User: The target is a BppU N-terminal domain-containing protein: MDEVQLTKGDSLNFIFEIEETKQDLESCFFTCVKNKGDTNYAFIKSLNNGIKKVKTTGNSVIYSVRVAPEDTKNLDGTEYFAELKIKIDNDVFTPFQIILKFIDSIYKGVV

The starting antibody Fv is: VH: QVQLVESGAEVKKPGSSVKVSCKASGGDFKDYLFSWVRQAPGRGLEWMGRFIVYSGIANYAQNFPGRVTITADKSTSTVYMELRSLTSDDTAVYYCARVLANNRFDVWGQGTMVTVSS VL: AIRMTQSPSTLSASVGDRVTITCRASQTIEDKLAWYQQKPGKAPKLLIYDADTLKSGVPSRFSGSGSGTEFTLTISSLQPDDFATYYCQQGYDEDEVTFGQGTRLEIK

Structure prediction before any mutation:
């Protein structure tokens, strides 16, 4: 499982591409939990709430995901699990799962 | 195919509240995002808010400060909109709609007429 | 909130005419604009999204264009079934969706 290191309160922005289709996603969730199996999310992003369609290009569709400072600044742990889950044409996929490793900010006056 | 069926028309007194339901069929209800949009007679469309079934997160239009609550019941595949402190200006047809990327509304309920009169 | 202004408010045209309806946003919304058709007593129907993408099942005589702050809906050859009110809608602002005031299309 890939790892991404972040400072609590920083922004994270990334894109993903759904290839070989011009159809939009039916649903999309980027979910972060402290422990696998948790029903209480540390944060969750969805279409129109941190996940945006950017454009259709050629035979694919590009989306962006924004994790905002507010999503991470008050987390009490250092290692979290996140995944992107999508639904298109009634099919469900998990394109990636990652470990988010959070470190505390040295500058304590930001937020 | 997703279909949305709303509850029947309502007549309400000023100062009361109304709760409109929207039953979804076709597909997996927890995957849906919903908005409520209203239309006063002879007027345009007004967005009221958005609800994300999977997370329970809602966002509300600034024109309804503290007056709108959107909820869902996953066991009945039904989303609800409650509007409180009604006035005659709230007389309108209330639509539920499924929300896709960039806040487009691809499927709409048939609308619920709410009449507020003394 | 992003204001959406449509013009004209009412448009009269004949069957076969090319009709254009304009929508202007108070700030850039990129291509995040949708067009809806609404007939009396019916719910709105999505025609076009992302400024220029035709929803499946919508007749090809409908088209959309524009980006930034200026957008148009065009009907290339007006049909009797096209009598309706048309609304534009921005989806750029996740927190505050807004619609244009509407354009009522009357067929002579």
């Amino acid at each position: 499982m890939d790892e991404v290191q972040l400072t609590k309160g920083d922004s994270l922005n990334f894109i993903f591409e759904i290839e070989e289709t011009k159809q939009d996603l039916e649903s999309c969730f980027f979910t972060c939990v402290k422990n696998k199996g948790d029903t209480n999310y540390a944060f969750i992003k969805s279409l129109n709430n941190g996940i945006k369609k950017v454009k259709t290009t050629g035979n694919s569709v590009i989306y962006s995901v924004r994790v905002a400072p507010e999503d991470t600044k008050n987390l009490d742990g250092t290692e979290y699990f996140a995944e992107l889950k999508i639904k298109i044409d009634n099919d469900v996929f998990t394109p990636f799962q990652i470990i988010l490793k959070f470190i505390d900010s040295i500058y304590k006056g930001v937020v | 195919q997703v279909q949305l069926v709303e509850s029947g028309a309502e007549v309400k007194k000023p100062g009361s509240s109304v709760k409109v339901s929207c039953k979804a069929s076709g597909g997996d209800f927890k995957d849906y995002l919903f908005s409520w949009v209203r239309q006063a007679p002879g007027r345009g469309l007004e967005w009221m808010g958005r609800f994300i079934v999977y997370s329970g997160i809602a966002n509300y239009a600034q024109n309804f400060p503290g007056r709108v609550t959107i909820t869902a019941d996953k066991s009945t595949s039904t989303v609800y909109m409650e509007l409180r402190s009604l006035t005659s200006d709230d007389t309108a047809v209330y639509y539920c709609a499924r929300v896709l990327a960039n806040n487009r509304f691809d499927v709409w309920g048939q609308g619920t007429m709410v009449t507020v009169s003394s | 909130a992003i204001r959406m202004t449509q013009s004209p408010s009412t448009l009269s045209a004949s069957v076969g005419d090319r009709v254009t309806i304009t929508c202007r946003a108070s700030q850039t919304i990129e291509d995040k604009l949708a067009w809806y058709q609404q007939k009396p007593g019916k719910a709105p129907k999505l025609l076009i999204y992302d400024a220029d993408t035709l929803k499946s099942g919508v007749p090809s005589r409908f088209s959309g264009s524009g980006s930034g702050t200026e957008f148009t809906l065009t009907i290339s050859s007006l049909q009797p079934d096209d009598f309706a009110t048309y609304y534009c809608q921005q989806g750029y602002d996740e927190d505050e969706v807004t619609f244009g005031q509407g354009t009522r299309l009357e067929i002579k």

Where do they meet?

Advisor: The antibody covers several target strands and the loop around N48, flanked by charged D24, K53 and K87. All structures and binding effects here are computed, not measured. Numbering runs sequentially along each chain.

User: What does heavy-chain D28E+Y54F+A101K do? D28 grazes target K87, A101 meets K53, and Y54 lies against F29, Y41 and I44, hydrogen-bonding to Y41.

Advisor: It is predicted to impair binding severely. No reliable pose emerges, though the new lysine might repel target K53.

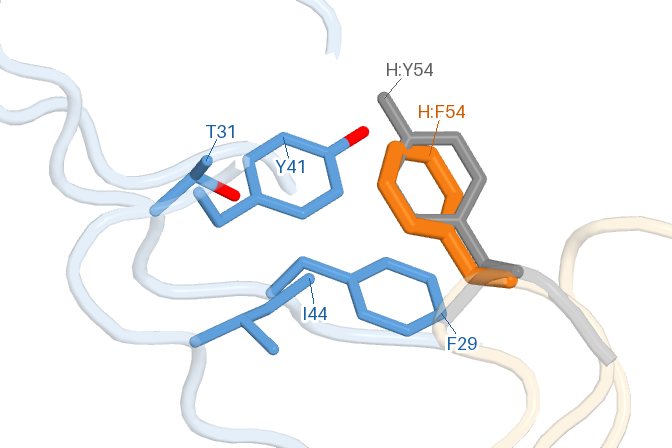
Heavy-chain Y54F is overlaid on the earlier pose near target F29, Y41 and I44, with the old side chain gray, the new orange and the target blue. Here and below, any dashes link polar atoms that lie close in one sampled model; the description keeps to bonds found in a majority of the models.

User: And heavy-chain L100F+N102A? Both original residues hydrogen-bond to target N48 through their backbones.

Advisor: The predicted effect is strongly negative, with no trustworthy pose. Side chains influence backbone shape, so these may distort the loop holding target N48.

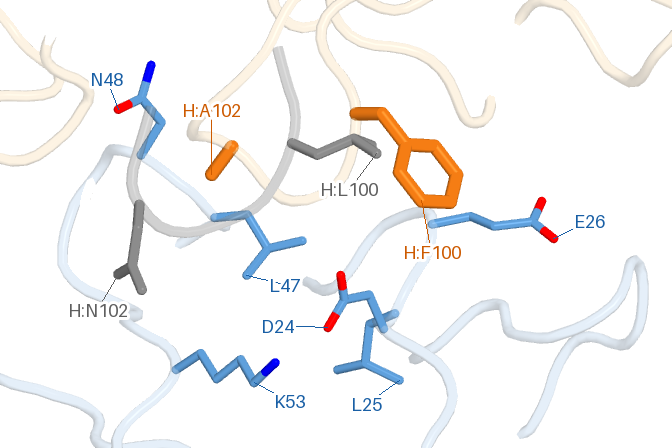
Heavy-chain L100F+N102A is shown near target E26, N48 and K53.

User: What about heavy-chain I52L+A101L with light-chain E94G? I52 touches target S46 and N49, A101 touches K53, and E94 hydrogen-bonds to the N49 and G50 backbone.

Advisor: The modelled interaction gets much weaker. Its geometry is uncertain, but glycine cannot supply glutamate's side-chain hydrogen bonds.

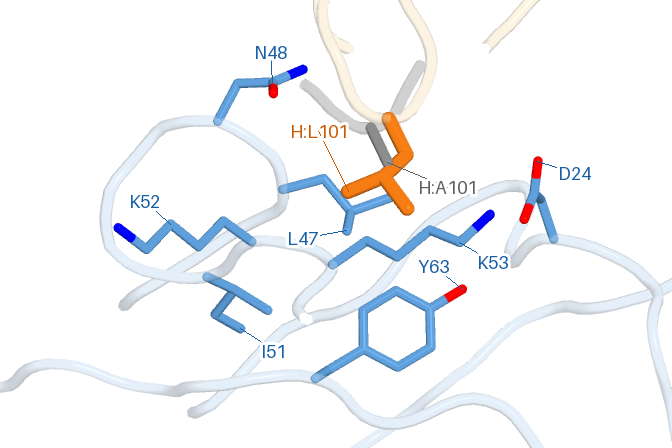
Heavy-chain A101L is shown near target L47, N48 and K53.

User: And light-chain D31F+E94L? D31 has no stable contact, while E94 also rests against target N48, N49 and K52.

Advisor: This mutant is predicted to be very damaging. Light-chain F31 reaches target V54 and K55, but L94 retains only N48, and some heavy-chain packing disappears. The new contacts probably cannot replace the lost hydrogen bonds.

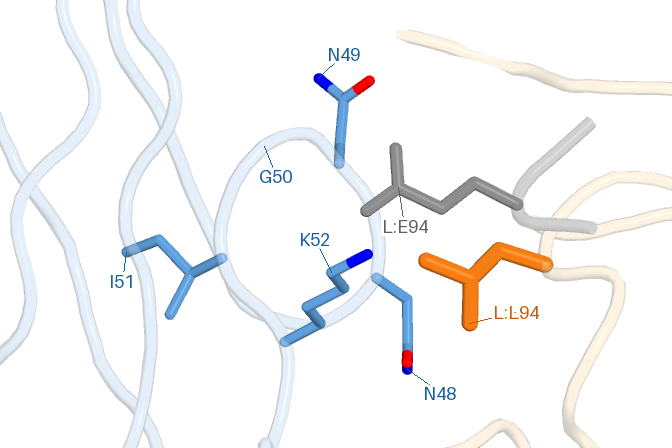
Light-chain E94L is shown beside target N48, N49 and G50.

User: How does heavy-chain L33K+R104K fare? L33 touches target L47 and N48; R104 forms a salt bridge with D24, near K53.

Advisor: It is predicted to diminish binding sharply, leaving no dependable pose. Lysine keeps arginine's charge but may not reproduce its pairing with target D24; either substitution could be responsible.

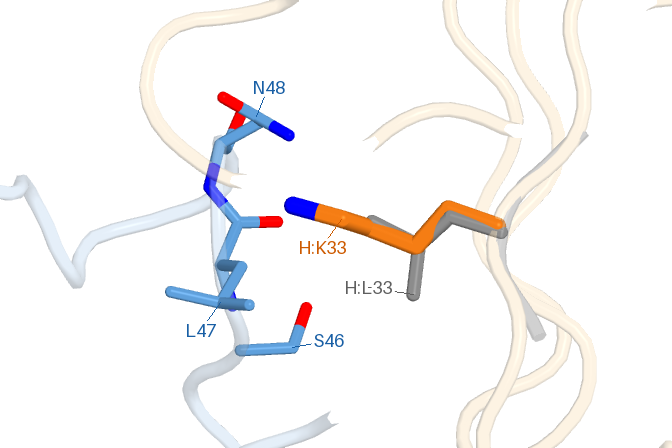
Heavy-chain L33K is overlaid on the earlier pose near target L47 and N48.

User: What of heavy-chain L33E+S55D+N103Q? L33 touches target L47 and N48, S55 meets I44, and N103 lies against N48 with a backbone hydrogen bond.

Advisor: This is predicted to improve binding and becomes the best design so far. Heavy-chain E33 hydrogen-bonds to target N48, D55 to S46 and N49, and heavy-chain D28 gains a salt bridge with K87. These polar gains plausibly outweigh losses such as Q103's fading contact with N48.

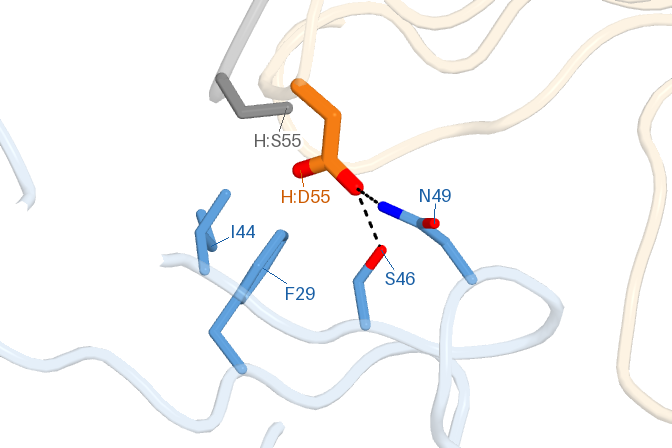
Heavy-chain S55D is shown near target I44, S46 and N49.

User: From there, what about heavy-chain I52M+L100P+R104S? I52 now skims target S46 through N49, L100's backbone bonds to N48, and R104 pairs with D24.

Advisor: The predicted effect is strongly negative. Without a reliable pose, losing the salt bridge and constraining the loop with proline are only possible causes.

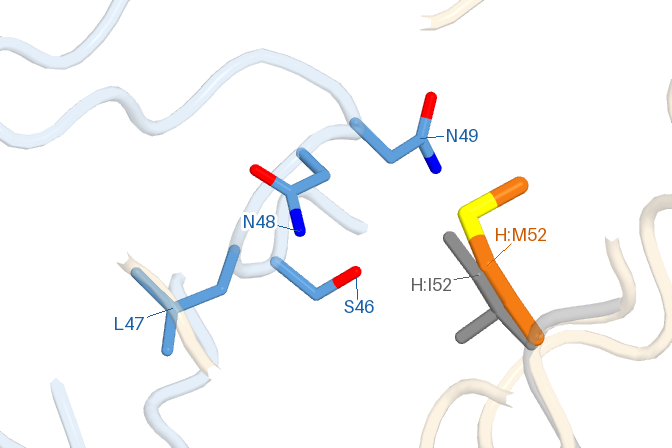
Heavy-chain I52M is overlaid on the earlier pose near target S46 and N49.

User: And heavy-chain I52E+R104K, changing that same light contact and the partner of target D24?

Advisor: The modelled interaction gets far weaker, with no clear pose. Both mutants containing R104K fare badly, suggesting arginine matters, though neither isolates it.

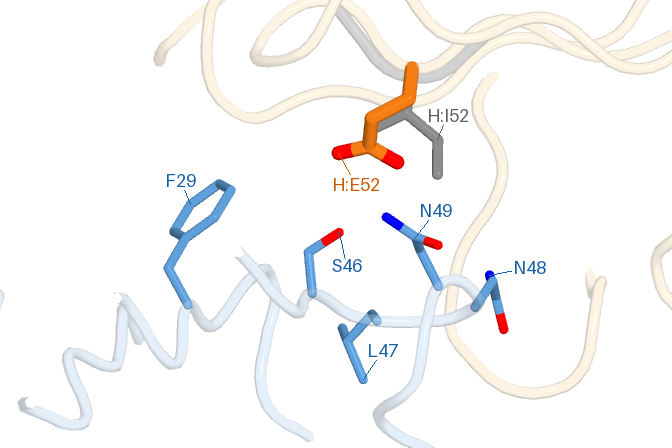
Heavy-chain I52E is overlaid on the earlier pose near target F29, S46 and N49.

User: What does heavy-chain D31N+R50S do? D31 touches target F29 and pairs with K87; R50 hydrogen-bonds to N48's backbone.

Advisor: It is predicted to be highly damaging. The geometry is unresolved, but asparagine lacks the charge, and serine is probably too short to reach target N48.

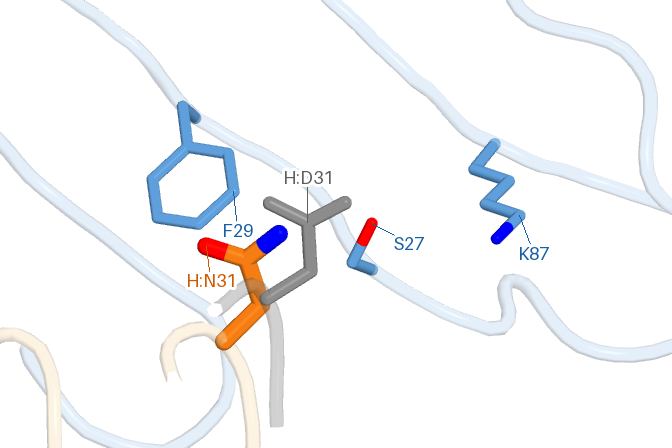
Heavy-chain D31N is shown near target S27, F29 and K87.

User: How about heavy-chain Y54F+L100F? Y54 rests on target F29 and I44, and L100's backbone bonds to N48.

Advisor: The pair is predicted to impair binding greatly, yielding no credible pose. Each substitution appears in an earlier poor mutant, so the blame cannot be divided.

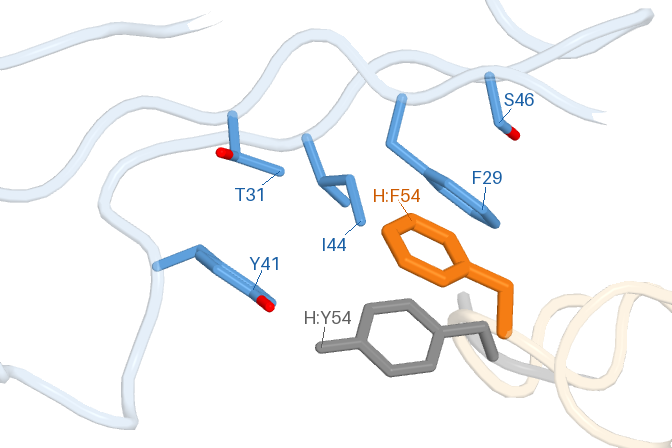
Heavy-chain Y54F is overlaid on the earlier pose near target F29 and I44.

User: And heavy-chain D31T+R104Y? The original residues form salt bridges with target K87 and D24, respectively.

Advisor: The modelled interaction becomes much weaker. No pose is dependable, but removing both charge pairs is a plausible cause.

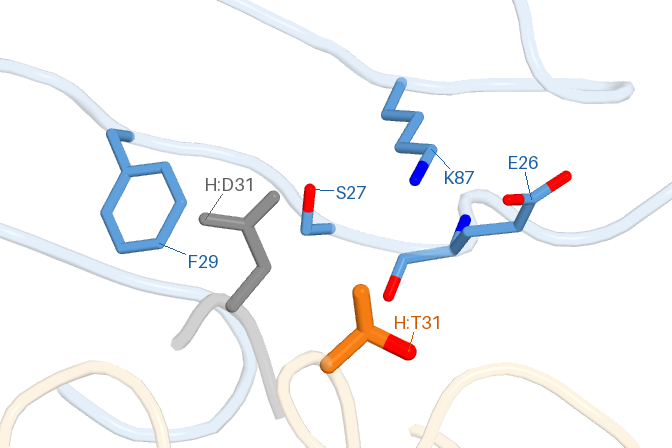
Heavy-chain D31T is shown near target S27, F29 and K87.

User: What about heavy-chain Y54H+Q103N? Y54 lies against target F29 and I44, while Q103 only brushes N48.

Advisor: This is predicted to boost binding and becomes the best design so far. H54 keeps both contacts, N103 regains its packing and backbone bond with target N48, and light-chain E94 recovers target G50 and K52. The shorter asparagine probably fits better, though histidine may contribute.

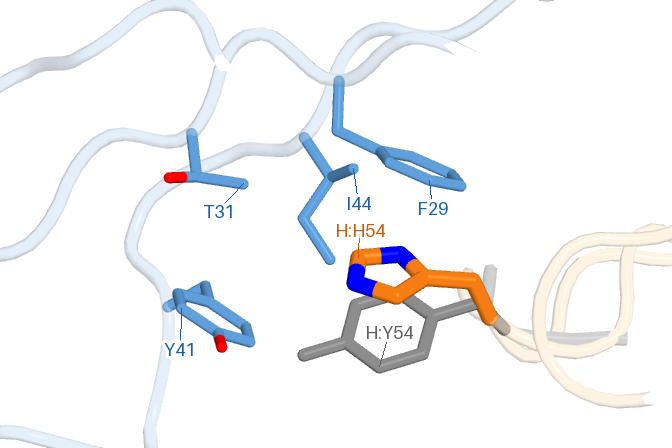
Heavy-chain Y54H is shown near target F29, Y41 and I44.

User: And heavy-chain D31F+I52N? D31 pairs with target K87, and I52 touches N49.

Advisor: The mutant is predicted to be tolerated, with little change, and is not carried forward. F31 lies against target K87 and V92, and its backbone bonds to S27. Those gains may be offset because N52 makes scant contact, heavy-chain D55 loses its bond to N49, and the K87 salt bridges vanish.

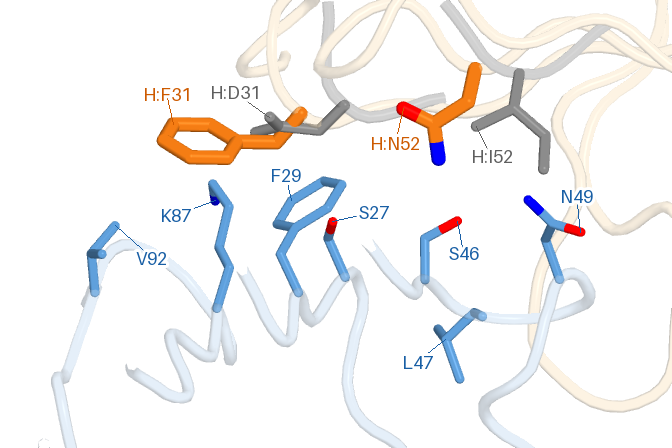
Heavy-chain D31F+I52N is shown near target S27, N49, K87 and V92.

User: How does heavy-chain D31Y+D55S fare? D31 pairs with target K87; D55 touches I44 and hydrogen-bonds to S46 and N49.

Advisor: The predicted effect is positive, making this the best design so far. Y31 makes the same contacts as phenylalanine, S55 keeps only target I44, and heavy-chain R50 gains a hydrogen bond to N49. A ring against target V92 and K87's hydrocarbon stem may compensate for the lost salt bridges.

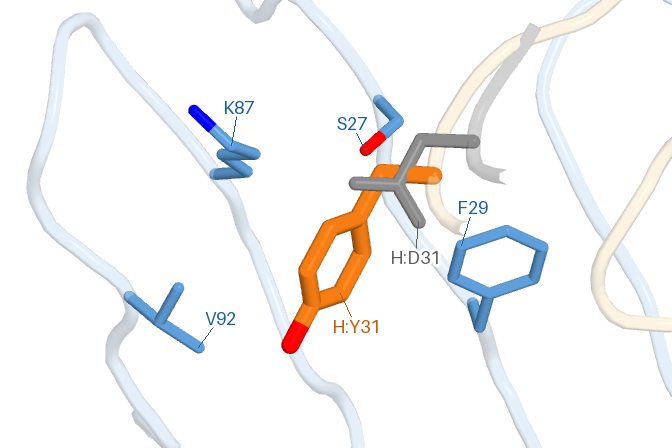
Heavy-chain D31Y is shown near target S27, K87 and V92.

User: What about heavy-chain L100P with light-chain Y92R? L100 touches target E26 and bonds to N48; Y92 grazes K52.

Advisor: This is predicted to diminish binding greatly. P100 keeps the backbone bond but loses target E26, R92 sits near positively charged K52, and heavy-chain Y31 loses V92 and its bond to S27. Repulsion and poorer packing may both contribute.

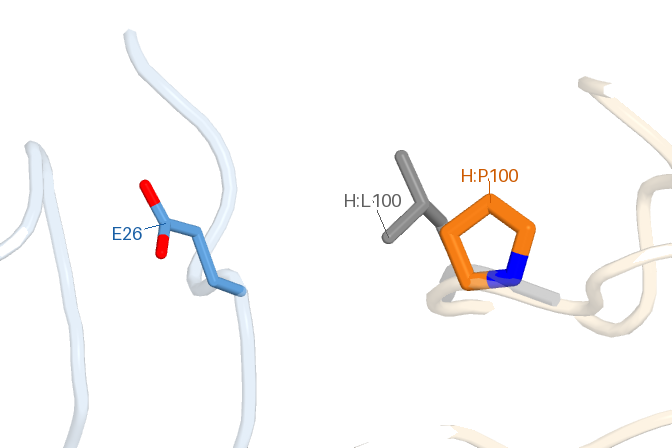
Heavy-chain L100P is shown beside target E26.

User: Which design is best overall?

Advisor: The one carrying heavy-chain D31Y+L33E+Y54H, with S55 and N103 restored, is predicted to bind far better than the start: VH: QVQLVESGAEVKKPGSSVKVSCKASGGDFKYYEFSWVRQAPGRGLEWMGRFIVHSGIANYAQNFPGRVTITADKSTSTVYMELRSLTSDDTAVYYCARVLANNRFDVWGQGTMVTVSS VL: AIRMTQSPSTLSASVGDRVTITCRASQTIEDKLAWYQQKPGKAPKLLIYDADTLKSGVPSRFSGSGSGTEFTLTISSLQPDDFATYYCQQGYDEDEVTFGQGTRLEIK

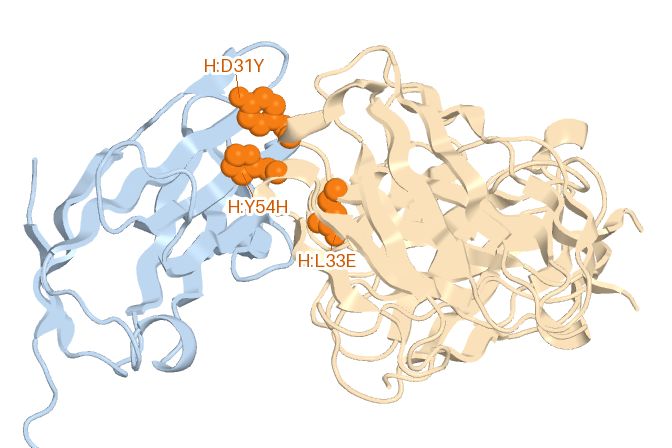
The final complex shows the target in pale blue, the antibody in pale orange and the changed side chains as orange spheres.

User: What does this target want from a binder?

Advisor: The predictions favor surrounding target N48, N49 and G50 with hydrogen bonds, from heavy-chain E33 and R50, the backbones of heavy-chain L100, N102 and N103, and light-chain E94. They favor rings at heavy-chain 31, against target K87 and V92, and at 54, where histidine or tyrosine meets F29. Salt bridges complete the site: heavy-chain R104 and R98 with target D24 and E26, and light-chain D50 with K53.

They disfavor replacing heavy-chain R50, L100 or R104, enlarging heavy-chain A101, removing light-chain E94's carboxylate, or adding positive charge near target K52 and K53. Because every mutant combines substitutions, these individual preferences remain inferences.